# Substitutions in a minibinder against a Paracoccus helix-turn-helix protein

The target is a helix-turn-helix DNA binding domain protein from Paracoccus.

Target sequence: MSFQNNVFQPGAILHEVIAGAMRSRGTTLHEWCKDKGVAWSTVRQVTFGMSAGPRSQGLLDHLIEDAGREVVTAAYRVRMDAEAQKLAQTTKVAA

Starting binder sequence: MSMEEVLKILLKKLIKLKGTEKYPKGAFIARNLRVALRQEGEVPPEIEKFEIKQAEDFLKSVQ

Here is the predicted structure of the unmutated complex.
């Protein structure tokens, strides 16, 4: 079983959700990078899904835990649902 | 091709793919493209290129 039971699929949506969760805790992804000694480009690559593998999955899990897993989970579900609804309306064939 | 251009093509294809097993993956790519496009002035070129490639590869796979 993966560390991401709630189907956290990397991409622009997940990146924004993690970034927002960090902000809600009074920090930012950039500040998190400085505090942890992690390159900003690495965090971008992992959250957008440009980099994969066990090391990338481990970093993503640490990001989610530090951002607040419960907050990230709830925000991701809400954002995924909202974006899915917008897409469904855009791709609906007009009568 | 820009993110806007590839998104428009992808959305048109997705209309035809509704109800098929191919739709969920294409829809996911489209949603991420739309979100990234909204961030256009803040999205680094390597991310833009990656999102475009994801969409182009999907479109090739469903030709």
């Amino acid at each position: 079983m993966s560390f991401q039971n709630n189907v956290f699929q990397p991409g622009a949506i997940l990146h924004e959700v993690i970034a927002g969760a960090m902000r809600s805790r009074g920090t930012t992804l950039h500040e998190w990078c400085k505090d942890k000694g992690v390159a900003w480009s690495t965090v971008r690559q992992v959250t957008f899904g440009m980099s994969a593998g066990p090391r990338s999955q481990g970093l993503l899990d640490h990001l989610i835990e530090d951002a607040g897993r419960e907050v990230v989970t709830a925000a991701y579900r809400v954002r995924m649902d909202a974006e899915a609804q917008k897409l469904a309306q855009t791709t609906k064939v007009a009568a | 091709m820009s993110m806007e251009e590839v998104l428009k093509i992808l959305l048109k294809k997705l209309i035809k793919l509704k109800g098929t097993e191919k739709y969920p993956k294409g829809a996911f790519i489209a949603r991420n493209l739309r979100v990234a496009l909204r961030q256009e002035g803040e999205v680094p070129p390597e991310i833009e290129k990656f999102e475009i490639k994801q969409a182009e590869d999907f479109l090739k796979s469903v030709q």

All structures and outcomes here are predicted by computation, and none has been measured in an experiment.

## 1. What happens on changing isoleucine 15 to glutamate and isoleucine 47 to phenylalanine?

The pair is expected to hurt, so the starting design remains the parent. Binder Ile15 rests against the target's Thr91, and Ile47 against its Phe48 and Met50, but the variant cannot be placed reliably. A charge at the first site or a bulky ring at the second could be responsible.

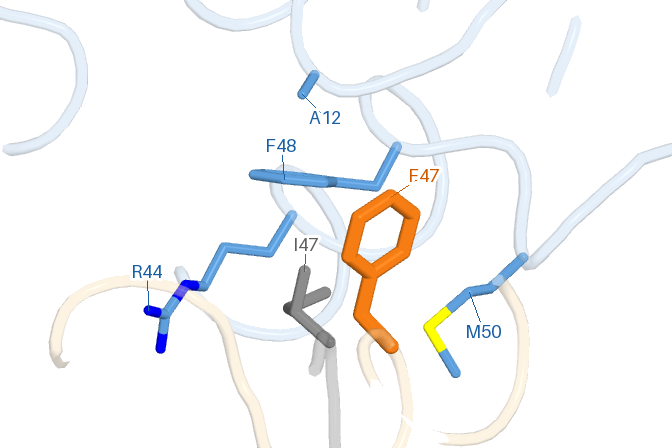
Isoleucine 47 to phenylalanine near Arg44, Phe48 and Met50, with the old side chain gray, the new one orange and target residues blue. Here and below, any dashes link polar atoms that lie close in one sampled model; only those that persist from model to model count as bonds in the text.

## 2. How does the binder take tyrosine 23 to phenylalanine with phenylalanine 28 to histidine?

Little change is expected, and the parent stays. In the binder's second helix, Tyr23 only grazes the target's Leu87 and Thr91, while Phe23 makes no lasting contact. His28 gives up Phe28's packing against target Met80 but adds a hydrogen bond to Gln9, perhaps an even trade.

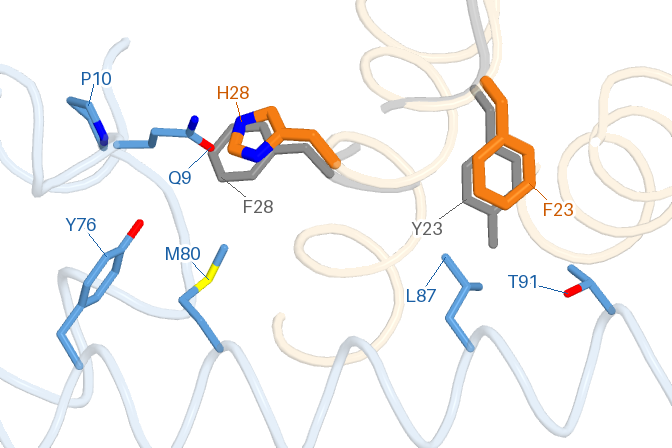
Phenylalanine 28 to histidine and tyrosine 23 to phenylalanine, with target Gln9, Met80, Leu87 and Thr91.

## 3. What comes of glutamine 39 to methionine with glutamate 46 to lysine?

Together they are expected to help, and this variant becomes the parent. Met39 loses the glutamine's hydrogen bond to target Glu16, but still lies against that residue and also reaches Phe48. In the third helix, Lys46 keeps the contact with target Met50 while giving up a salt bridge to Arg44. New nonpolar packing may outweigh the lost polar pairings, though neither substitution can be credited alone.

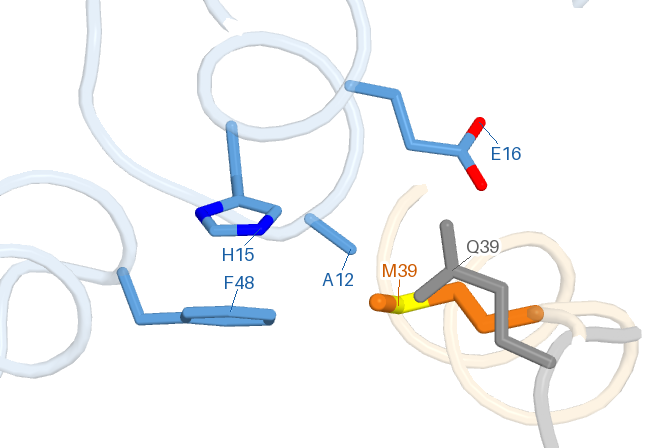
Glutamine 39 to methionine beside target Glu16 and Phe48.

## 4. Does methionine 3 to leucine matter?

It is expected to hurt and is dropped. Neither side chain, near the start of the binder's first helix, touches the target consistently, so the contacts do not explain the result.

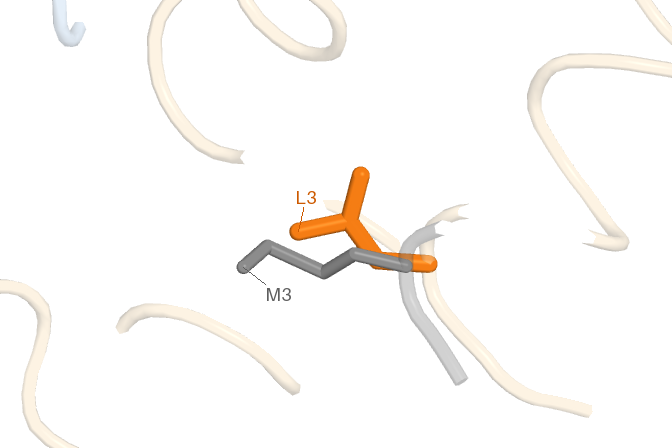
Methionine 3 to leucine, with no target residue near enough to draw.

## 5. What about phenylalanine 28 to valine with asparagine 32 to tyrosine?

This variant is expected to hurt badly, and the parent is kept. Binder Phe28 covers target Gln9 and Met80, while Asn32 nestles against Gly11 and Ile13 and hydrogen bonds to the backbone of Ala12 and Ile13. The variant has no dependable pose. Tyrosine probably cannot reproduce those close backbone bonds, and valine offers less surface than phenylalanine, so either could contribute.

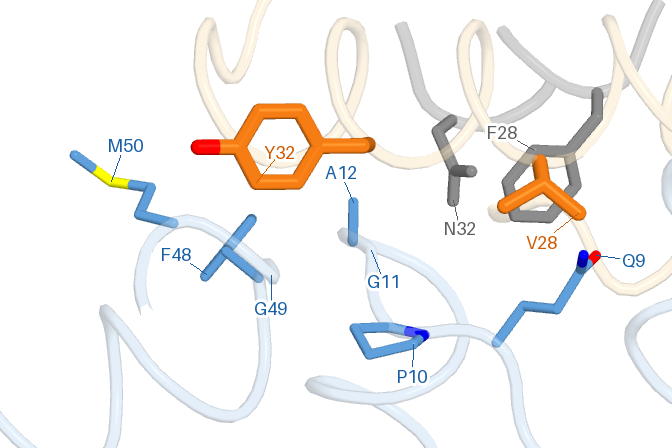
Asparagine 32 to tyrosine and phenylalanine 28 to valine, laid onto the earlier design's pose near target Gln9, Gly11 and Ala12.

## 6. What does valine 35 to tryptophan do?

The substitution is expected to hurt greatly and is not kept. From the binder's second helix, Val35 fits among the target's Ala12, Ile13, Glu16 and Glu83. With tryptophan the model finds no convincing arrangement, which suggests that the double ring is too large for this space.

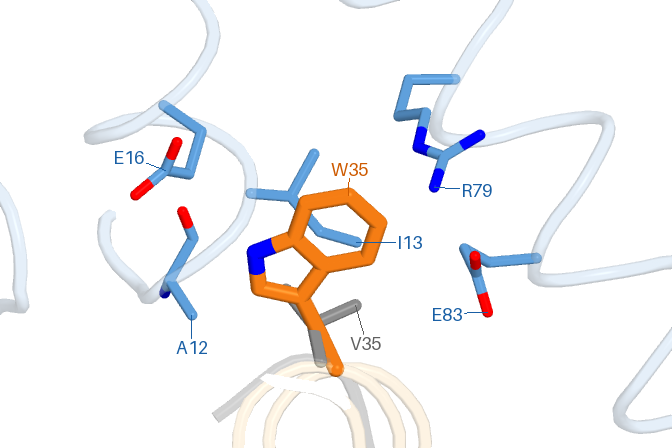
Valine 35 to tryptophan among target Ala12, Ile13, Glu16 and Glu83.

## 7. How do lysine 18 to leucine and tyrosine 23 to alanine fare?

They are expected to hurt severely, leaving the parent in place. Lys18, in a binder loop, leans on target Thr91 and hydrogen bonds to it, which a leucine side chain cannot do. Tyr23 has only glancing target contact, but its ring may support the binder's own fold. Either loss might explain why the variant's position becomes uncertain.

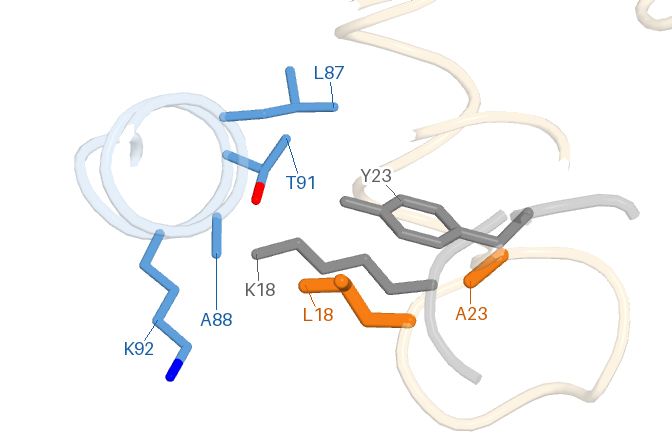
Lysine 18 to leucine and tyrosine 23 to alanine near target Leu87 and Thr91.

## 8. What follows from valine 35 to methionine with arginine 38 to tryptophan?

The combination is expected to hurt and is set aside. Binder Arg38 lies near the target's Lys86, so replacing it removes a possible repulsion between positive charges. Yet no reliable pose emerges. Methionine may overfill the space that Val35 occupies, or tryptophan may bring problems of its own.

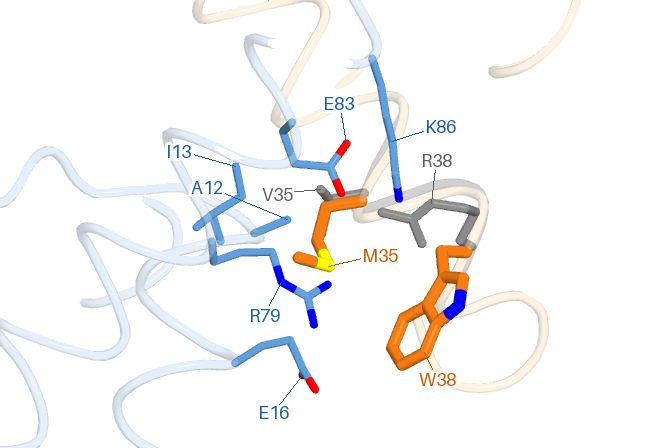
Valine 35 to methionine and arginine 38 to tryptophan, with target Ile13, Glu16, Glu83 and Lys86.

## 9. What is the effect of valine 35 to arginine?

It is expected to hurt a great deal, so the valine stays. Target Glu16 and Glu83 flank this site and could in principle pair with a positive charge, but the model cannot settle on a complex. Arginine is probably too long and polar to sit where valine meets Ala12 and Ile13.

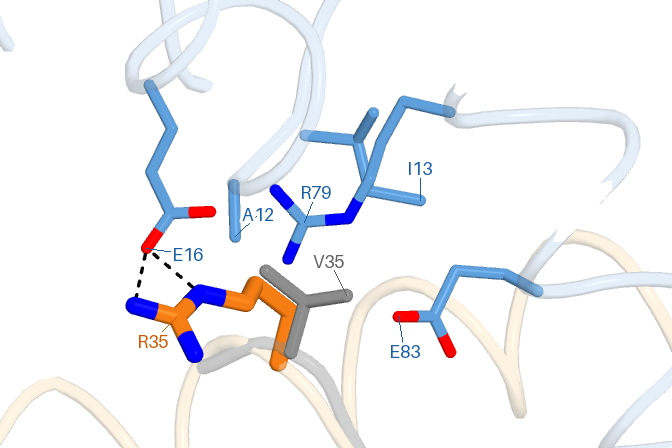
Valine 35 to arginine, with target Ala12, Ile13, Glu16 and Glu83.

## 10. And valine 35 to leucine?

This is also expected to hurt heavily, and the parent stands. Leucine is nonpolar like valine and just one carbon larger, yet the snug fit beside target Ala12 and Ile13 gives way to an uncertain pose. The site appears to select for shape as well as hydrophobicity.

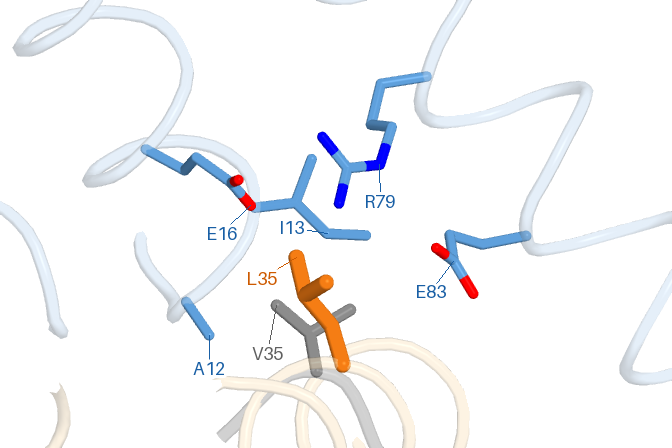
Valine 35 to leucine, surrounded by target Ala12, Ile13, Glu16 and Glu83.

## 11. Where does alanine 36 to aspartate lead?

The variant is expected to hurt sharply and is discarded. Binder Ala36 only brushes target Ala12, but with aspartate there the binder has no trustworthy placement. A charge may be costly in this close, nonpolar setting, and aspartate also tends to destabilize helices.

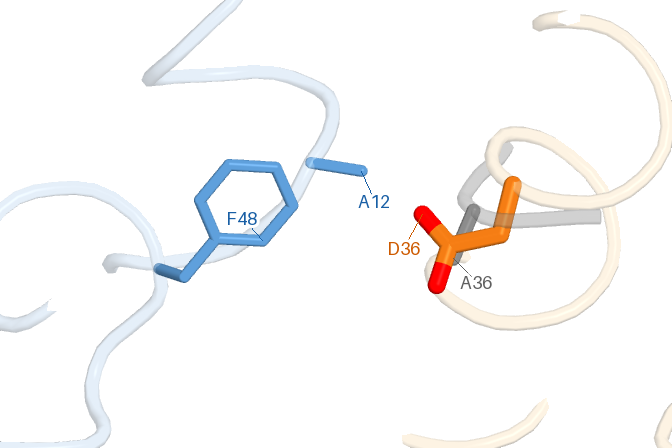
Alanine 36 to aspartate near target Ala12 and Phe48.

## 12. How does lysine 46 to histidine compare with the parent?

Histidine is expected to hurt, so lysine is retained. Both side chains lie against target Met50, but elsewhere the binder's Lys18 stops packing against Thr91. That may reflect a small shift of the whole binder, although the local contacts offer no clear explanation.

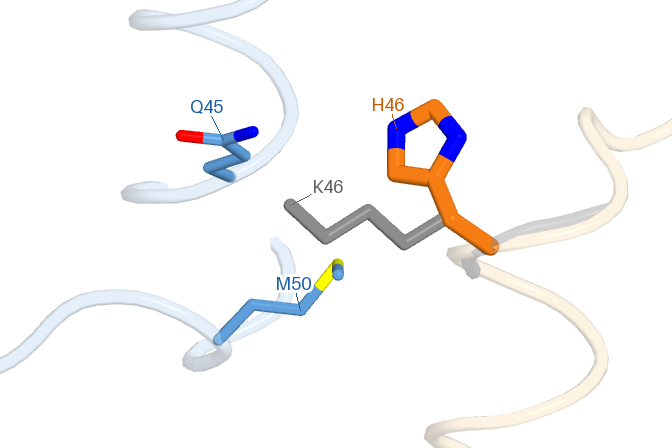
Lysine 46 to histidine beside target Gln45 and Met50.

## 13. What happens with valine 35 to tyrosine?

Tyrosine is expected to hurt and is not adopted. The model again fails to place the binder with any certainty, plausibly because the ring crowds target Ala12, Ile13, Glu16 and Glu83. The setback is smaller than with leucine, however, so size alone does not set the penalty.

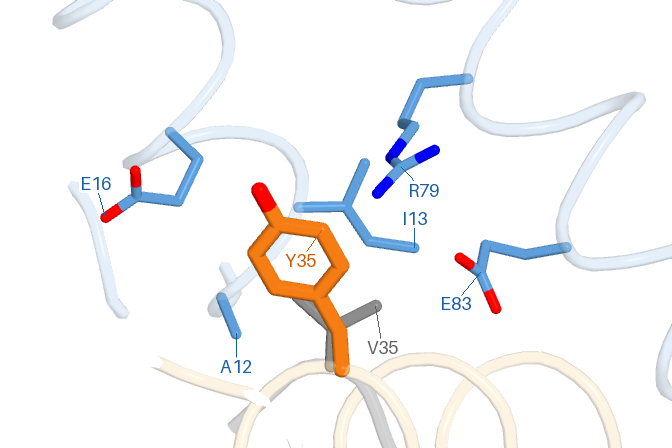
Valine 35 to tyrosine next to target Ala12, Ile13, Glu16 and Glu83.

## 14. What does arginine 31 to methionine bring?

It is expected to help greatly, and this variant is the new parent. In the binder's second helix, Met31 meets the same target residues as the arginine: Glu83, Ala84 and Leu87. Nearby, binder Arg34 gains packing against Thr90. The arginine formed no salt bridge with Glu83 in the model, so methionine probably preserves the useful packing without holding a charge against the nonpolar Ala84 and Leu87.

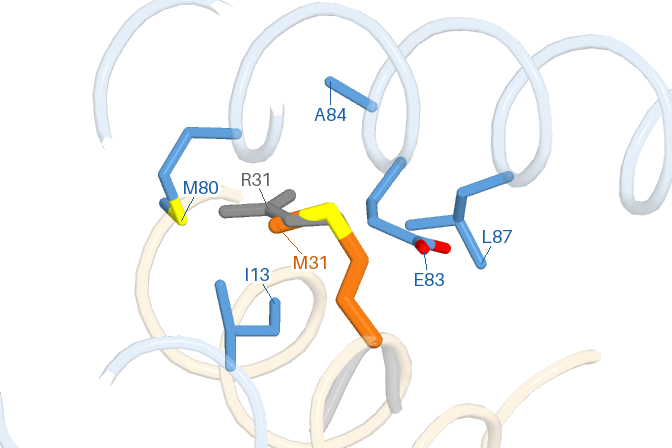
Arginine 31 to methionine against target Glu83, Ala84 and Leu87.

## 15. What about alanine 27 to arginine with phenylalanine 28 to tryptophan?

These are expected to hurt, and neither is carried forward. Arg27 presses on target Leu87, which the alanine hardly reached, and Trp28 keeps the contacts with Gln9 and Met80. Binder Leu11 gains contact with Leu87 and Thr91, and Ala30 with Leu87. However, Lys18 loses its hydrogen bond to Thr91 and Arg34 its packing against Thr90. The larger side chains may reseat the binder less favorably despite the added contacts.

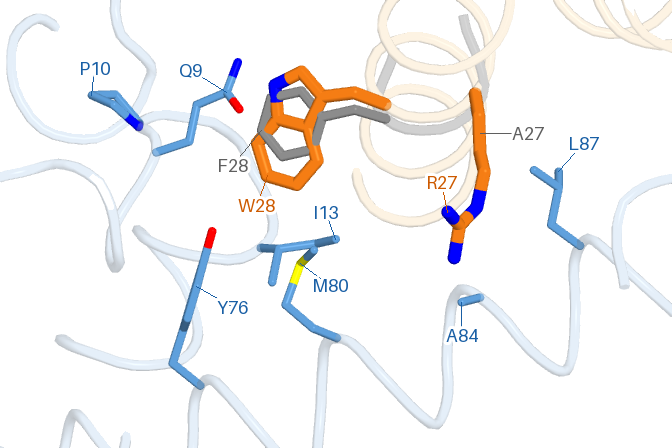
Phenylalanine 28 to tryptophan and alanine 27 to arginine, with target Gln9, Met80 and Leu87.

## 16. How do isoleucine 47 to leucine and glutamate 51 to glycine play out?

The pair is expected to make little difference, so the parent continues. In the binder's third helix, Leu47 keeps the isoleucine's contacts with target Arg44 and Phe48 and adds Gln45 and Met50. Gly51 loses the glutamate's faint touch on Ala12 and Phe48. Broader packing might be offset by glycine's tendency to loosen a helix.

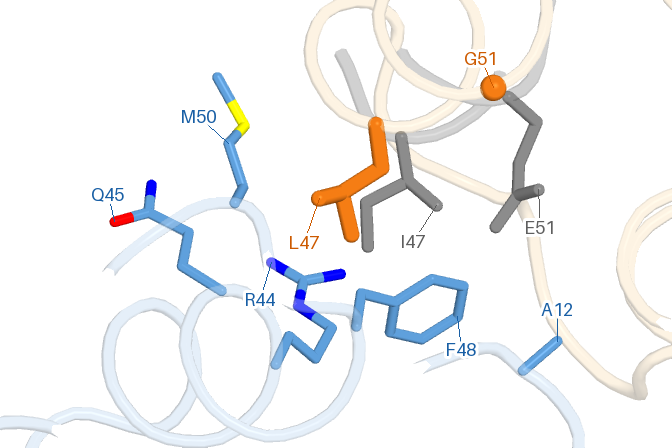
Isoleucine 47 to leucine and glutamate 51 to glycine near target Arg44, Gln45, Phe48 and Met50.

## 17. What results from glutamate 51 to methionine?

Methionine is expected to help, and the variant takes over as parent. Where the glutamate merely skimmed target Ala12 and Phe48, Met51 settles against Phe48. A flexible nonpolar side chain likely suits that aromatic ring better than a carboxylate does.

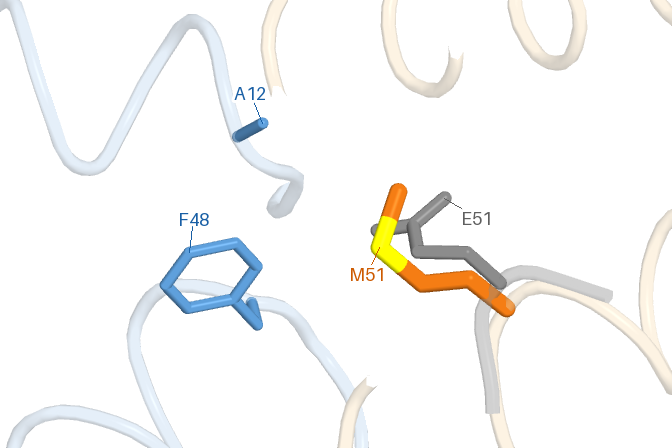
Glutamate 51 to methionine beside target Ala12 and Phe48.

## 18. What does alanine 27 to leucine do?

It is expected to leave things much as they were and is not kept. Leu27 makes firmer contact with target Leu87, binder Leu11 reaches it too, and Met31 adds Ile13 and Met80. Binder Arg38 also moves away from the like charge of Lys86. In exchange, target Thr90 loses its packing with Leu11 and its hydrogen bond with Arg34, so gains and losses may cancel.

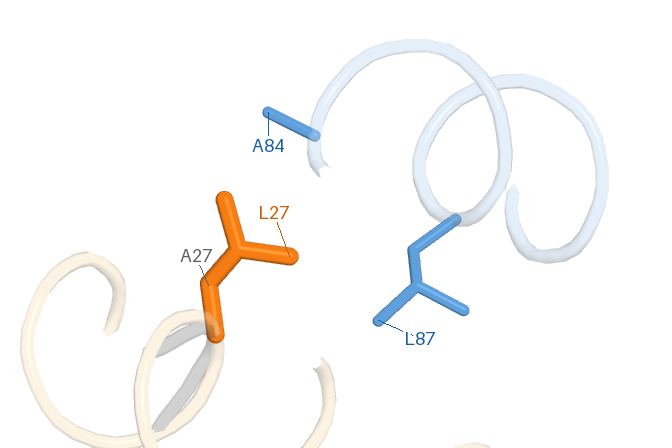
Alanine 27 to leucine near target Ala84 and Leu87.

## Which design comes out best?

Variant 17 does, combining glutamine 39 to methionine, glutamate 46 to lysine, arginine 31 to methionine and glutamate 51 to methionine. It is predicted to be far better than the starting design, with a confidently modelled interface.

Final binder sequence: MSMEEVLKILLKKLIKLKGTEKYPKGAFIAMNLRVALRMEGEVPPKIEKFMIKQAEDFLKSVQ

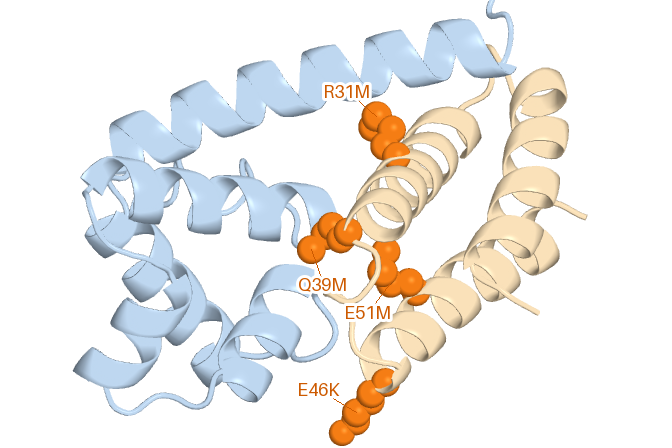
The whole final complex, with the target pale blue, the binder pale orange and side chains that differ from the start as orange spheres.

## What does this target want from a binder?

The predictions favor a close fit along the binder's second helix. Small, branched Val35 sits among target Ala12, Ile13, Glu16 and Glu83, while polar Asn32 hydrogen bonds to the backbone of Ala12 and Ile13. The asparagine's importance is inferred from those bonds, since it was never changed alone.

Around this center, they favor nonpolar packing. Methionine at binder position 31 suits target Ala84 and Leu87, and methionine at 51 suits Phe48, which binder Met39, Val43 and Ile47 also contact. Binder Phe28 covers Gln9 and Met80, though histidine appears tolerable there. At the edges, binder Lys46 and Phe50 meet Met50, while Leu11, Ile15 and a hydrogen bond from Arg34 hold Thr90 and Thr91.

The predictions argue against larger side chains at binder position 35, aspartate at 36, histidine at 46 and leucine at 3. They also show no net benefit from extra bulk at 27, where both variants gained contact with target Leu87 but lost some with Thr90.